# Nanobody changes at a helical face of the tail terminator

The nanobody covers a surface of the tail terminator where a helix lies beside strands. Glutamate and aspartate side chains make much of the helical face acidic, an arginine stands at one end, and an alanine, a methionine and a tryptophan form a nonpolar patch.

Target sequence: MPRLNVMGELREILESALGGVPVRVDLPGERPGTVVVVRRCGGARQDALVDSPQVEVLMWAPTEAEAEGLAERVGDAMSRLPFTRGFCACEELEMRTDYDYVARSPRWYALYRLKTFQPKEG

Starting nanobody (VHH) sequence: QVQLQESGGGLVQAGGSLRLSCTVSGRLPFSSAVGWFRQAAGKGREFVAAMRWKTGRTYHTDSVKGRFTISKDSAKNTMYLQMNSLKPEDTAVYYCAHAKFIEGEMLESEVVNWGQGTQVTVSS

Here is the predicted structure of the unmutated complex.
Amino acid sequence: MPRLNVMGELREILESALGGVPVRVDLPGERPGTVVVVRRCGGARQDALVDSPQVEVLMWAPTEAEAEGLAERVGDAMSRLPFTRGFCACEELEMRTDYDYVARSPRWYALYRLKTFQPKEG
Amino acid sequence: QVQLQESGGGLVQAGGSLRLSCTVSGRLPFSSAVGWFRQAAGKGREFVAAMRWKTGRTYHTDSVKGRFTISKDSAKNTMYLQMNSLKPEDTAVYYCAHAKFIEGEMLESEVVNWGQGTQVTVSS
């Protein structure tokens, strides 16, 4: 299975865990008040089966309290990721507030290093 | 990695109070919760209370709500369980526990680090 699907799978996992919060791989032109964006920002592929993507997660919400709650829920979902097929590890590198002065919106920033493994036919 | 050190257990009369401490060492991810379980003789461990380490959000089981208060001293990396209006049924070994996430209650299966336990005995 291609490595390119890691970000699509992550988006789906987070969207399911967050129950109605949109999770995107790019920021839409008309942004919802509450939205999560996931992006690959680095990492090295070890071989055809093993990848170590570095992933940013951006989390907008209308208030600082809602943004903090969203960060808690994203953190929970990411911490459970190693129990999901194809995801071997998830290390939190950063988690912090990151107010969006252009949009005038509360925002949180997270940075993770994942370890992914393309399972053999099982 | 993460280590937990409990203290503060002992013998107390019914209606009395006791404060347990749990000192946490090591780096905790943002989503981590630290909390308390207890185990009475001949029974399984049951959840008592927990807090999200970074945000301070707290969780309590119904049987201790209003009597037990969980708090943290961030400067000392120490969580406390203040136990008031103690009853004989509160007699148990109390364990500090760390889980990487929490949804409502902390589940025993989600605990990744345990303390050694401290005995609390409430006499009639």
């Amino acid at each position: 299975m291609p490595r390119l699907n890691v970000m699509g799978e992550l988006r789906e996992i987070l969207e399911s865990a967050l129950g109605g919060v949109p999770v995107r791989v790019d920021l839409p032109g008309e942004r919802p008040g509450t939205v999560v964006v996931v992006r690959r920002c680095g990492g090295a592929r070890q071989d055809a089966l093993v990848d170590s993507p570095q992933v940013e997660v951006l989390m907008w919400a209308p208030t600082e309290a809602e943004a903090e709650g969203l960060a808690e829920r994203v953190g929970d979902a990411m911490s459970r990721l190693p129990f999901t097929r194809g995801f071997c590890a998830c290390e939190e590198l950063e988690m912090r507030t990151d107010y969006d002065y252009v949009a005038r919106s509360p925002r949180w920033y997270a940075l993770y290093r994942l370890k992914t493994f393309q399972p053999k036919e099982g | 990695q993460v280590q937990l050190q409990e203290s503060g257990g002992g013998l107390v009369q019914a209606g009395g109070s006791l404060r347990l401490s749990c000192t946490v060492s090591g780096r905790l991810p943002f989503s981590s919760a630290v909390g308390w379980f207890r185990q009475a003789a001949g029974k399984g461990r049951e959840f008592v209370a927990a807090m999200r380490w970074k945000t301070g959000r707290t969780y309590h089981t119904d049987s201790v709500k209003g009597r037990f208060t969980i708090s943290k001293d961030s400067a000392k990396n120490t969580m406390y369980l203040q136990m008031n209006s103690l009853k004989p049924e509160d007699t148990a070994v109390y364990y500090c526990a760390h889980a990487k996430f929490i949804e409502g209650e902390m589940l025993e299966s989600e605990v990744v680090n345990w303390g050694q336990g401290t005995q609390v005995t409430v006499s009639s």

All structures and outcomes here are computed, so each verdict reflects a predicted interface score and not a measured affinity. Residues are numbered sequentially along each chain, without an antibody scheme. Each step alters the template, meaning the best design so far, and is compared with it.

## The helical face and the nonpolar patch

Step 1 makes the change F101R in CDR3, and predicted affinity is lower. Binder Phe101 rests against target Asp76, Ser79 and Arg80, whereas the arginine variant cannot be placed reliably. Losing the flat ring and bringing a positive charge near Arg80 may both contribute.

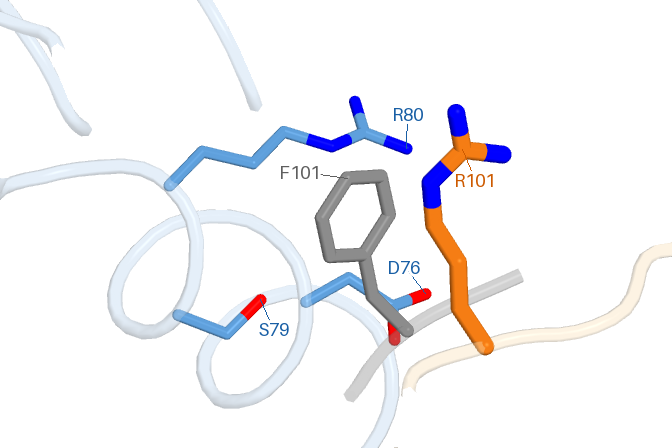
F101R beside target Asp76, Ser79 and Arg80, with the old side chain gray, the new one orange and target residues blue. Only one of the repeated predictions is pictured each time, with dashes for its possible hydrogen bonds; the discussion ignores those that don't recur across predictions.

Step 2 combines T55K in CDR2 with K100T and I102R in CDR3, and scores below the template. Binder Thr55 lies against target Glu68 and Glu72 and hydrogen-bonds to the latter, while binder Lys100 and Ile102 only graze the helix. Lysine might seem suited to these glutamates, but it could sacrifice threonine's compact fit. The variant's position is uncertain, and no single change can be blamed.

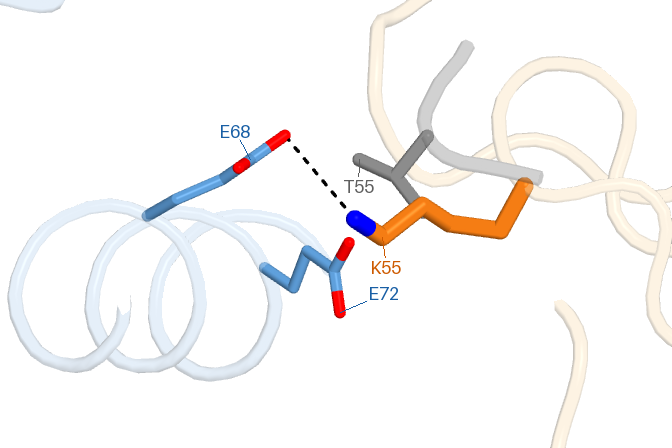
T55K with target Glu68 and Glu72.

With F30H in CDR1, step 3, computed binding goes down. Binder Phe30 nestles among target Ala71, Glu72, Met95 and Trp108, and its backbone hydrogen-bonds to target Glu92. Histidine gives no dependable complex, probably because its smaller, more polar ring suits this largely nonpolar patch less well.

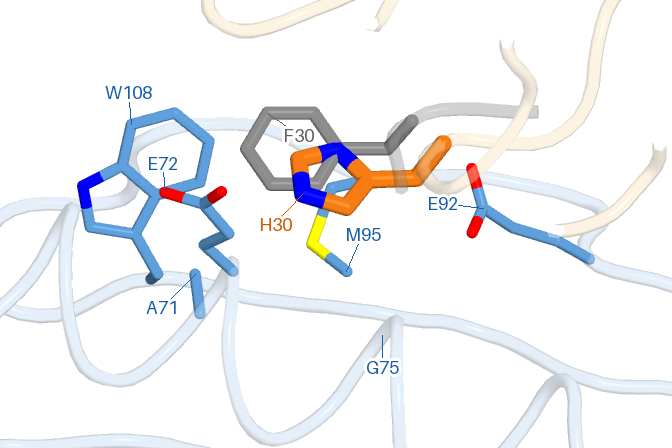
F30H among target Ala71, Glu72, Glu92, Met95 and Trp108.

Step 4 introduces S31A in CDR1 with R52I and R57L in CDR2, and is inferior by the score. In the template, binder Ser31 hydrogen-bonds to target Ser79, binder Arg52 forms salt bridges with target Glu72 and Asp76, and binder Arg57 also pairs with Glu72. Nonpolar side chains cannot supply these interactions, and the model finds no convincing arrangement. The individual costs remain unresolved.

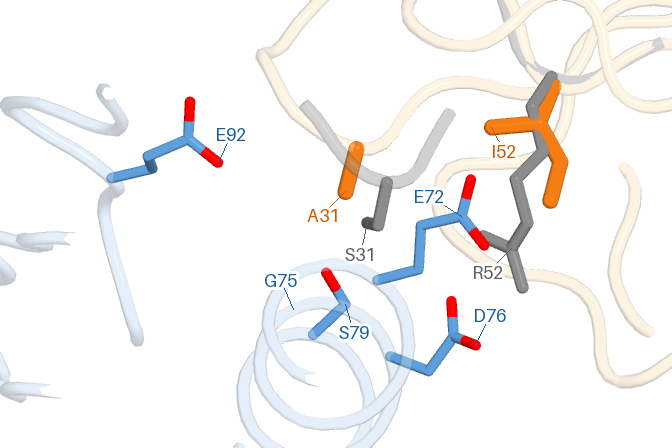
S31A and R52I laid onto the template's pose, near target Glu72, Gly75, Asp76 and Ser79.

Step 5, R52E alone, leaves the nanobody less likely to bind, by the model. An acid replaces the CDR2 arginine that pairs with target Glu72 and Asp76. No reliable structure emerges, but turning attraction into repulsion is a likely explanation.

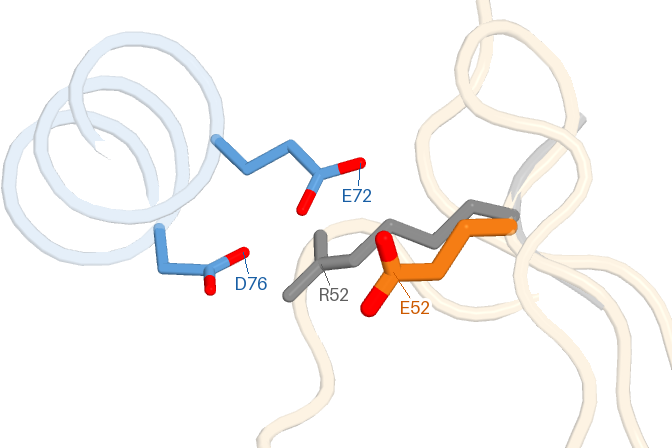
R52E laid onto the template's pose, beside target Glu72 and Asp76.

In step 6, F101D lowers predicted affinity. Aspartate could in principle pair with target Arg80, but it would also approach target Asp76, and it lacks the ring that covers both. The variant's placement is uncertain. Since either charge at this CDR3 position scores below phenylalanine, lost packing is a plausible shared cause, and the starting design remains the template.

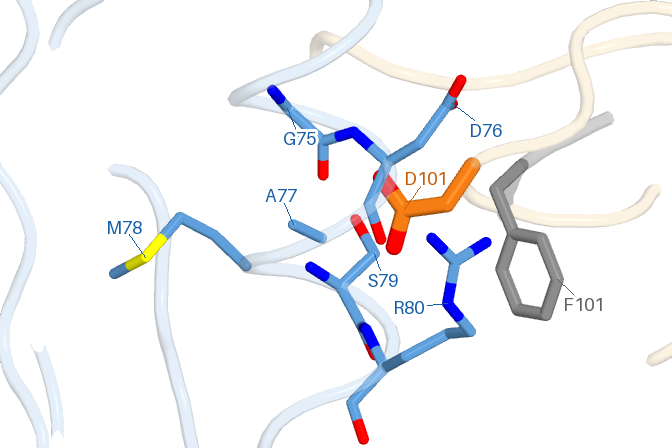
F101D laid onto the template's pose, near target Asp76, Ser79 and Arg80.

## Around target Arg80 and Trp108

Step 7 makes E103S in CDR3, which scores above the template and is carried forward. Binder Glu103 leans on target Arg80 and forms a salt bridge with it; serine makes a hydrogen bond there instead. Meanwhile, binder Ser31 moves its hydrogen bond from target Ser79 to the backbone of target Gly75. A short, neutral side chain may engage Arg80 without the cost of bringing another negative charge toward an acidic face.

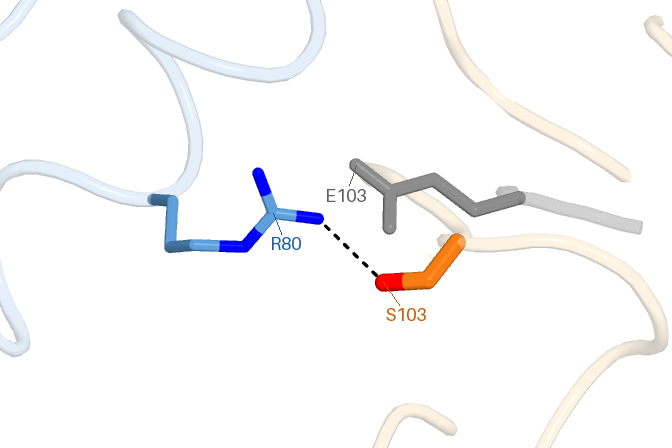
E103S beside target Arg80.

F101Q, in step 8, sends computed binding far down. In this template, binder Phe101 reaches target Phe83 as well as Asp76, Ser79 and Arg80, whereas the glutamine variant has no well-defined placement. Glutamine is neutral, so unsuitable charge cannot explain all the losses at this position. The missing aromatic surface could.

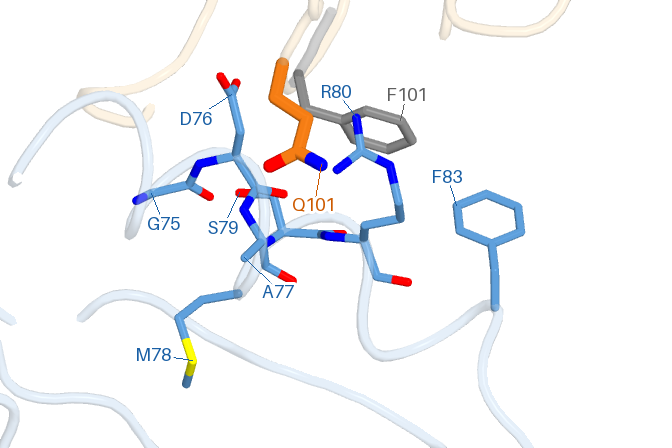
F101Q laid onto the template's pose, near target Asp76, Ser79, Arg80 and Phe83.

Step 9, F30Y in CDR1, is far inferior by the score. Tyrosine keeps the ring that contacts target Ala71, Glu72, Met95 and Trp108 and adds only a hydroxyl, yet the complex is no longer predicted with confidence. The patch may offer that polar group neither room nor a partner.

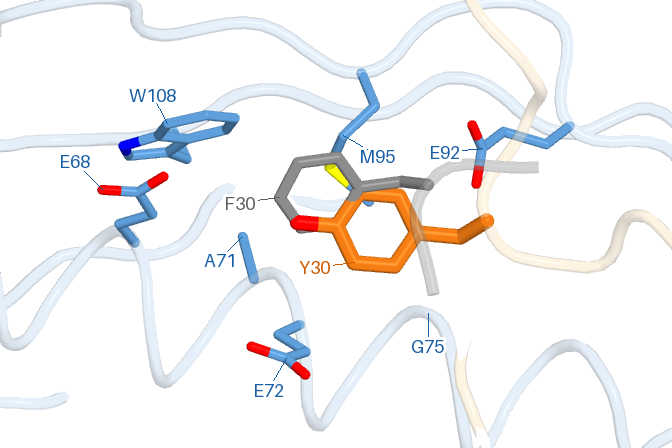
F30Y among target Ala71, Glu72, Met95 and Trp108.

## The rim near target Ser79

Step 10 introduces K100N in CDR3; predicted affinity is higher, and the variant becomes the template. Both lysine and asparagine make only marginal contact with target Ser79, so the contacts do not explain the gain.

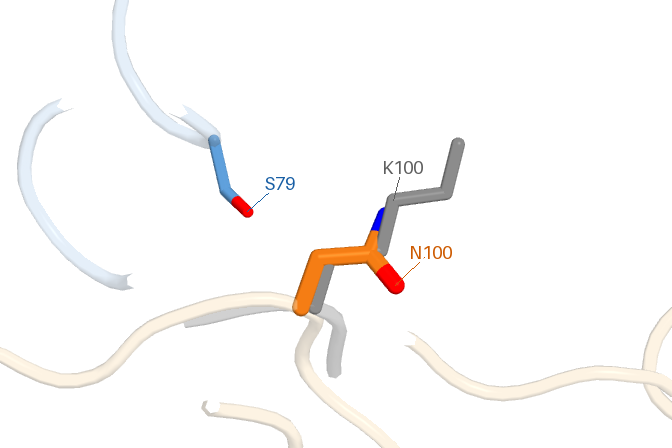
K100N beside target Ser79.

Step 11 joins P29I in CDR1 to I102L and E110D in CDR3, and computed binding goes up sharply. All three changes enter the template. Binder residue 29 still only brushes target Ser79 and Glu92, and residue 102 keeps its backbone hydrogen bond to target Asp76. Binder Asp110 just reaches target Arg80, whereas the glutamate has no persistent contact.

Elsewhere, binder Arg57 now lies against target Glu72. Binder Ser31 regains its hydrogen bond to target Ser79, giving up its bond to Gly75 and its packing against Asp76. The loops may be settling differently, but the gain cannot be assigned to any one change.

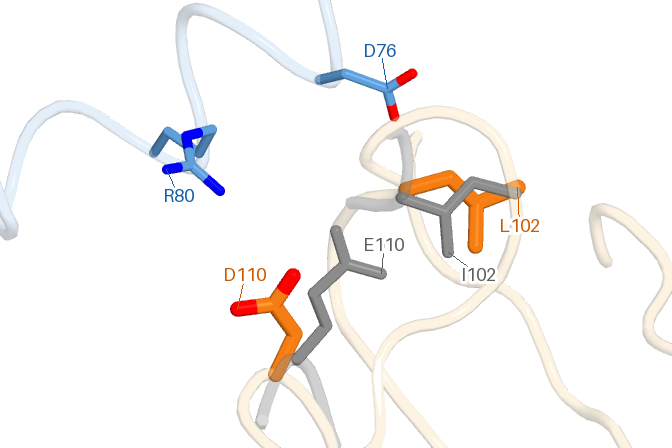
I102L and E110D with target Asp76 and Arg80.

## The CDR1 and CDR3 contacts

Step 12 makes F30L and S31R in CDR1 with S103T in CDR3, and scores far below the template. Leucine removes the ring from the nonpolar patch, arginine adds bulk where serine sits against target Gly75 and bonds to Ser79, and threonine adds a methyl group to the side chain that bonds to target Arg80. Any of these could matter, and there is no trustworthy structure to help distinguish them.

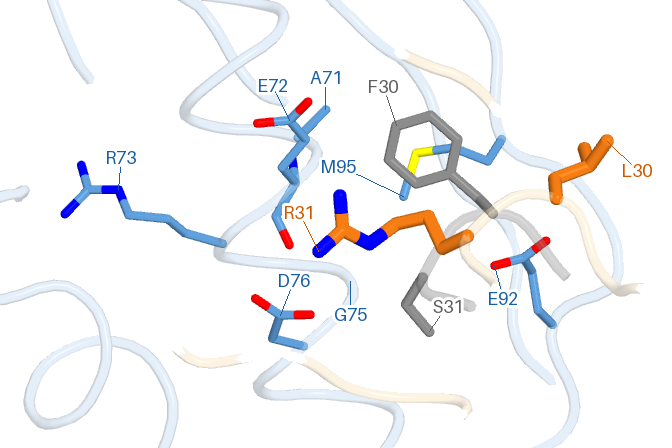
F30L and S31R laid onto the template's pose, near target Ala71, Glu72, Gly75 and Met95.

Step 13 applies F30H to the current template, making it much less likely to bind, by the model. Phenylalanine's fit against target Ala71, Glu72, Met95 and Trp108 again gives way to an uncertain complex. The gains elsewhere apparently do not make up for a polar ring here.

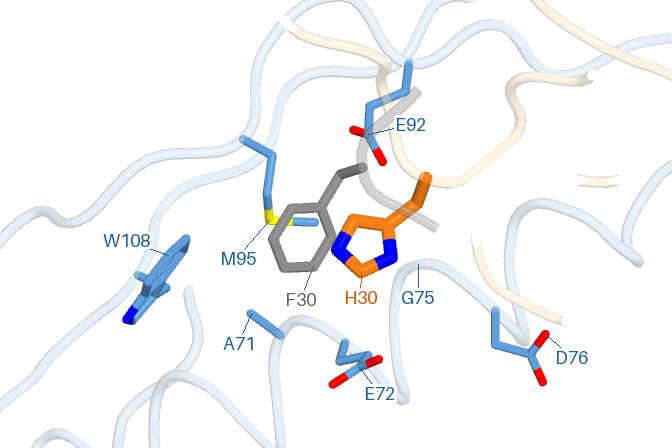
F30H with target Ala71, Glu72, Met95 and Trp108.

Step 14 combines L102I, S103T and D110E in CDR3, and predicted affinity is far lower. The backbone hydrogen bond from binder residue 102 to target Asp76 survives. However, binder Thr103 only grazes target Arg80, without serine's hydrogen bond, and binder Glu110 makes no lasting contact. Looser engagement of Arg80 is a reasonable inference, although the threonine's effect cannot be separated from those of the two reversions.

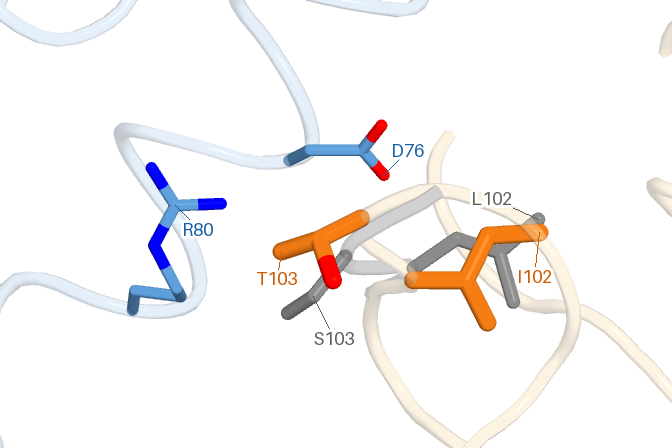
L102I and S103T beside target Asp76 and Arg80.

With F30T in CDR1, step 15, computed binding drops steeply. The model cannot settle on a placement, and small, polar threonine probably leaves uncovered much of the surface that phenylalanine occupies at target Met95 and Trp108.

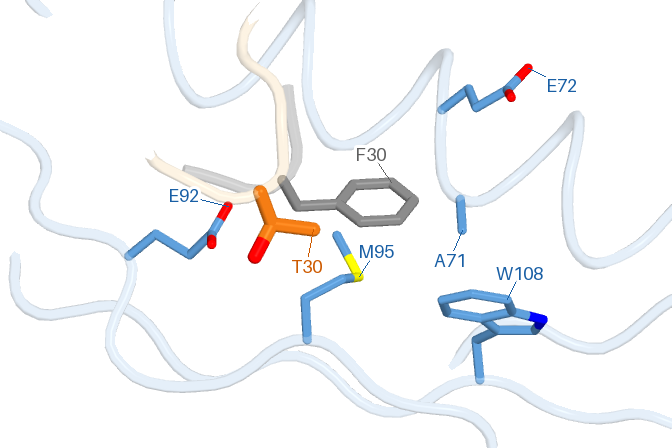
F30T laid onto the template's pose, among target Ala71, Glu72, Glu92, Met95 and Trp108.

## The whole interface

The best design is the template from step 11, carrying P29I, K100N, I102L, E103S and E110D. It scores far above the starting nanobody, and its interface is predicted with confidence.

Final sequence: QVQLQESGGGLVQAGGSLRLSCTVSGRLIFSSAVGWFRQAAGKGREFVAAMRWKTGRTYHTDSVKGRFTISKDSAKNTMYLQMNSLKPEDTAVYYCAHANFLSGEMLESDVVNWGQGTQVTVSS

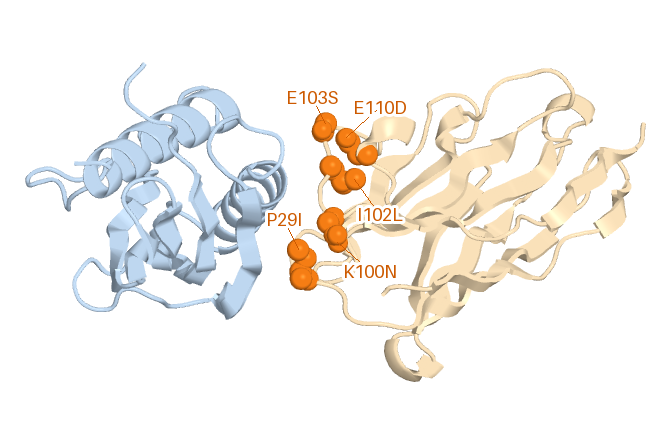
The final complex, with the target pale blue, the binder pale orange and side chains that differ from the start as orange spheres.

The predictions favor phenylalanine at binder position 30, against target Ala71, Met95 and Trp108, and at position 101, against target Asp76, Ser79, Arg80 and Phe83. Histidine, tyrosine and threonine are disfavored at 30, as are arginine, aspartate and glutamine at 101. Leucine at 30 is tested only alongside other changes.

Facing the target's acidic Glu68, Glu72 and Asp76, the predictions favor keeping binder Arg52, Thr55 and Arg57 and avoiding an acid at 52. They also favor keeping the small binder Ser31 beside target Gly75 and Ser79, although the evidence for positions 31, 55 and 57 comes from combined changes.

In CDR3 of the final model, Asn100 and Leu102 use their backbones to hydrogen-bond to target Ser79 and Asp76, respectively. Binder Ile29, Leu102 and Asp110 are favored as a group. At binder position 103, the predictions prefer a small, neutral serine that hydrogen-bonds to target Arg80 over a salt-bridging glutamate, while threonine appears only in combinations that score far lower.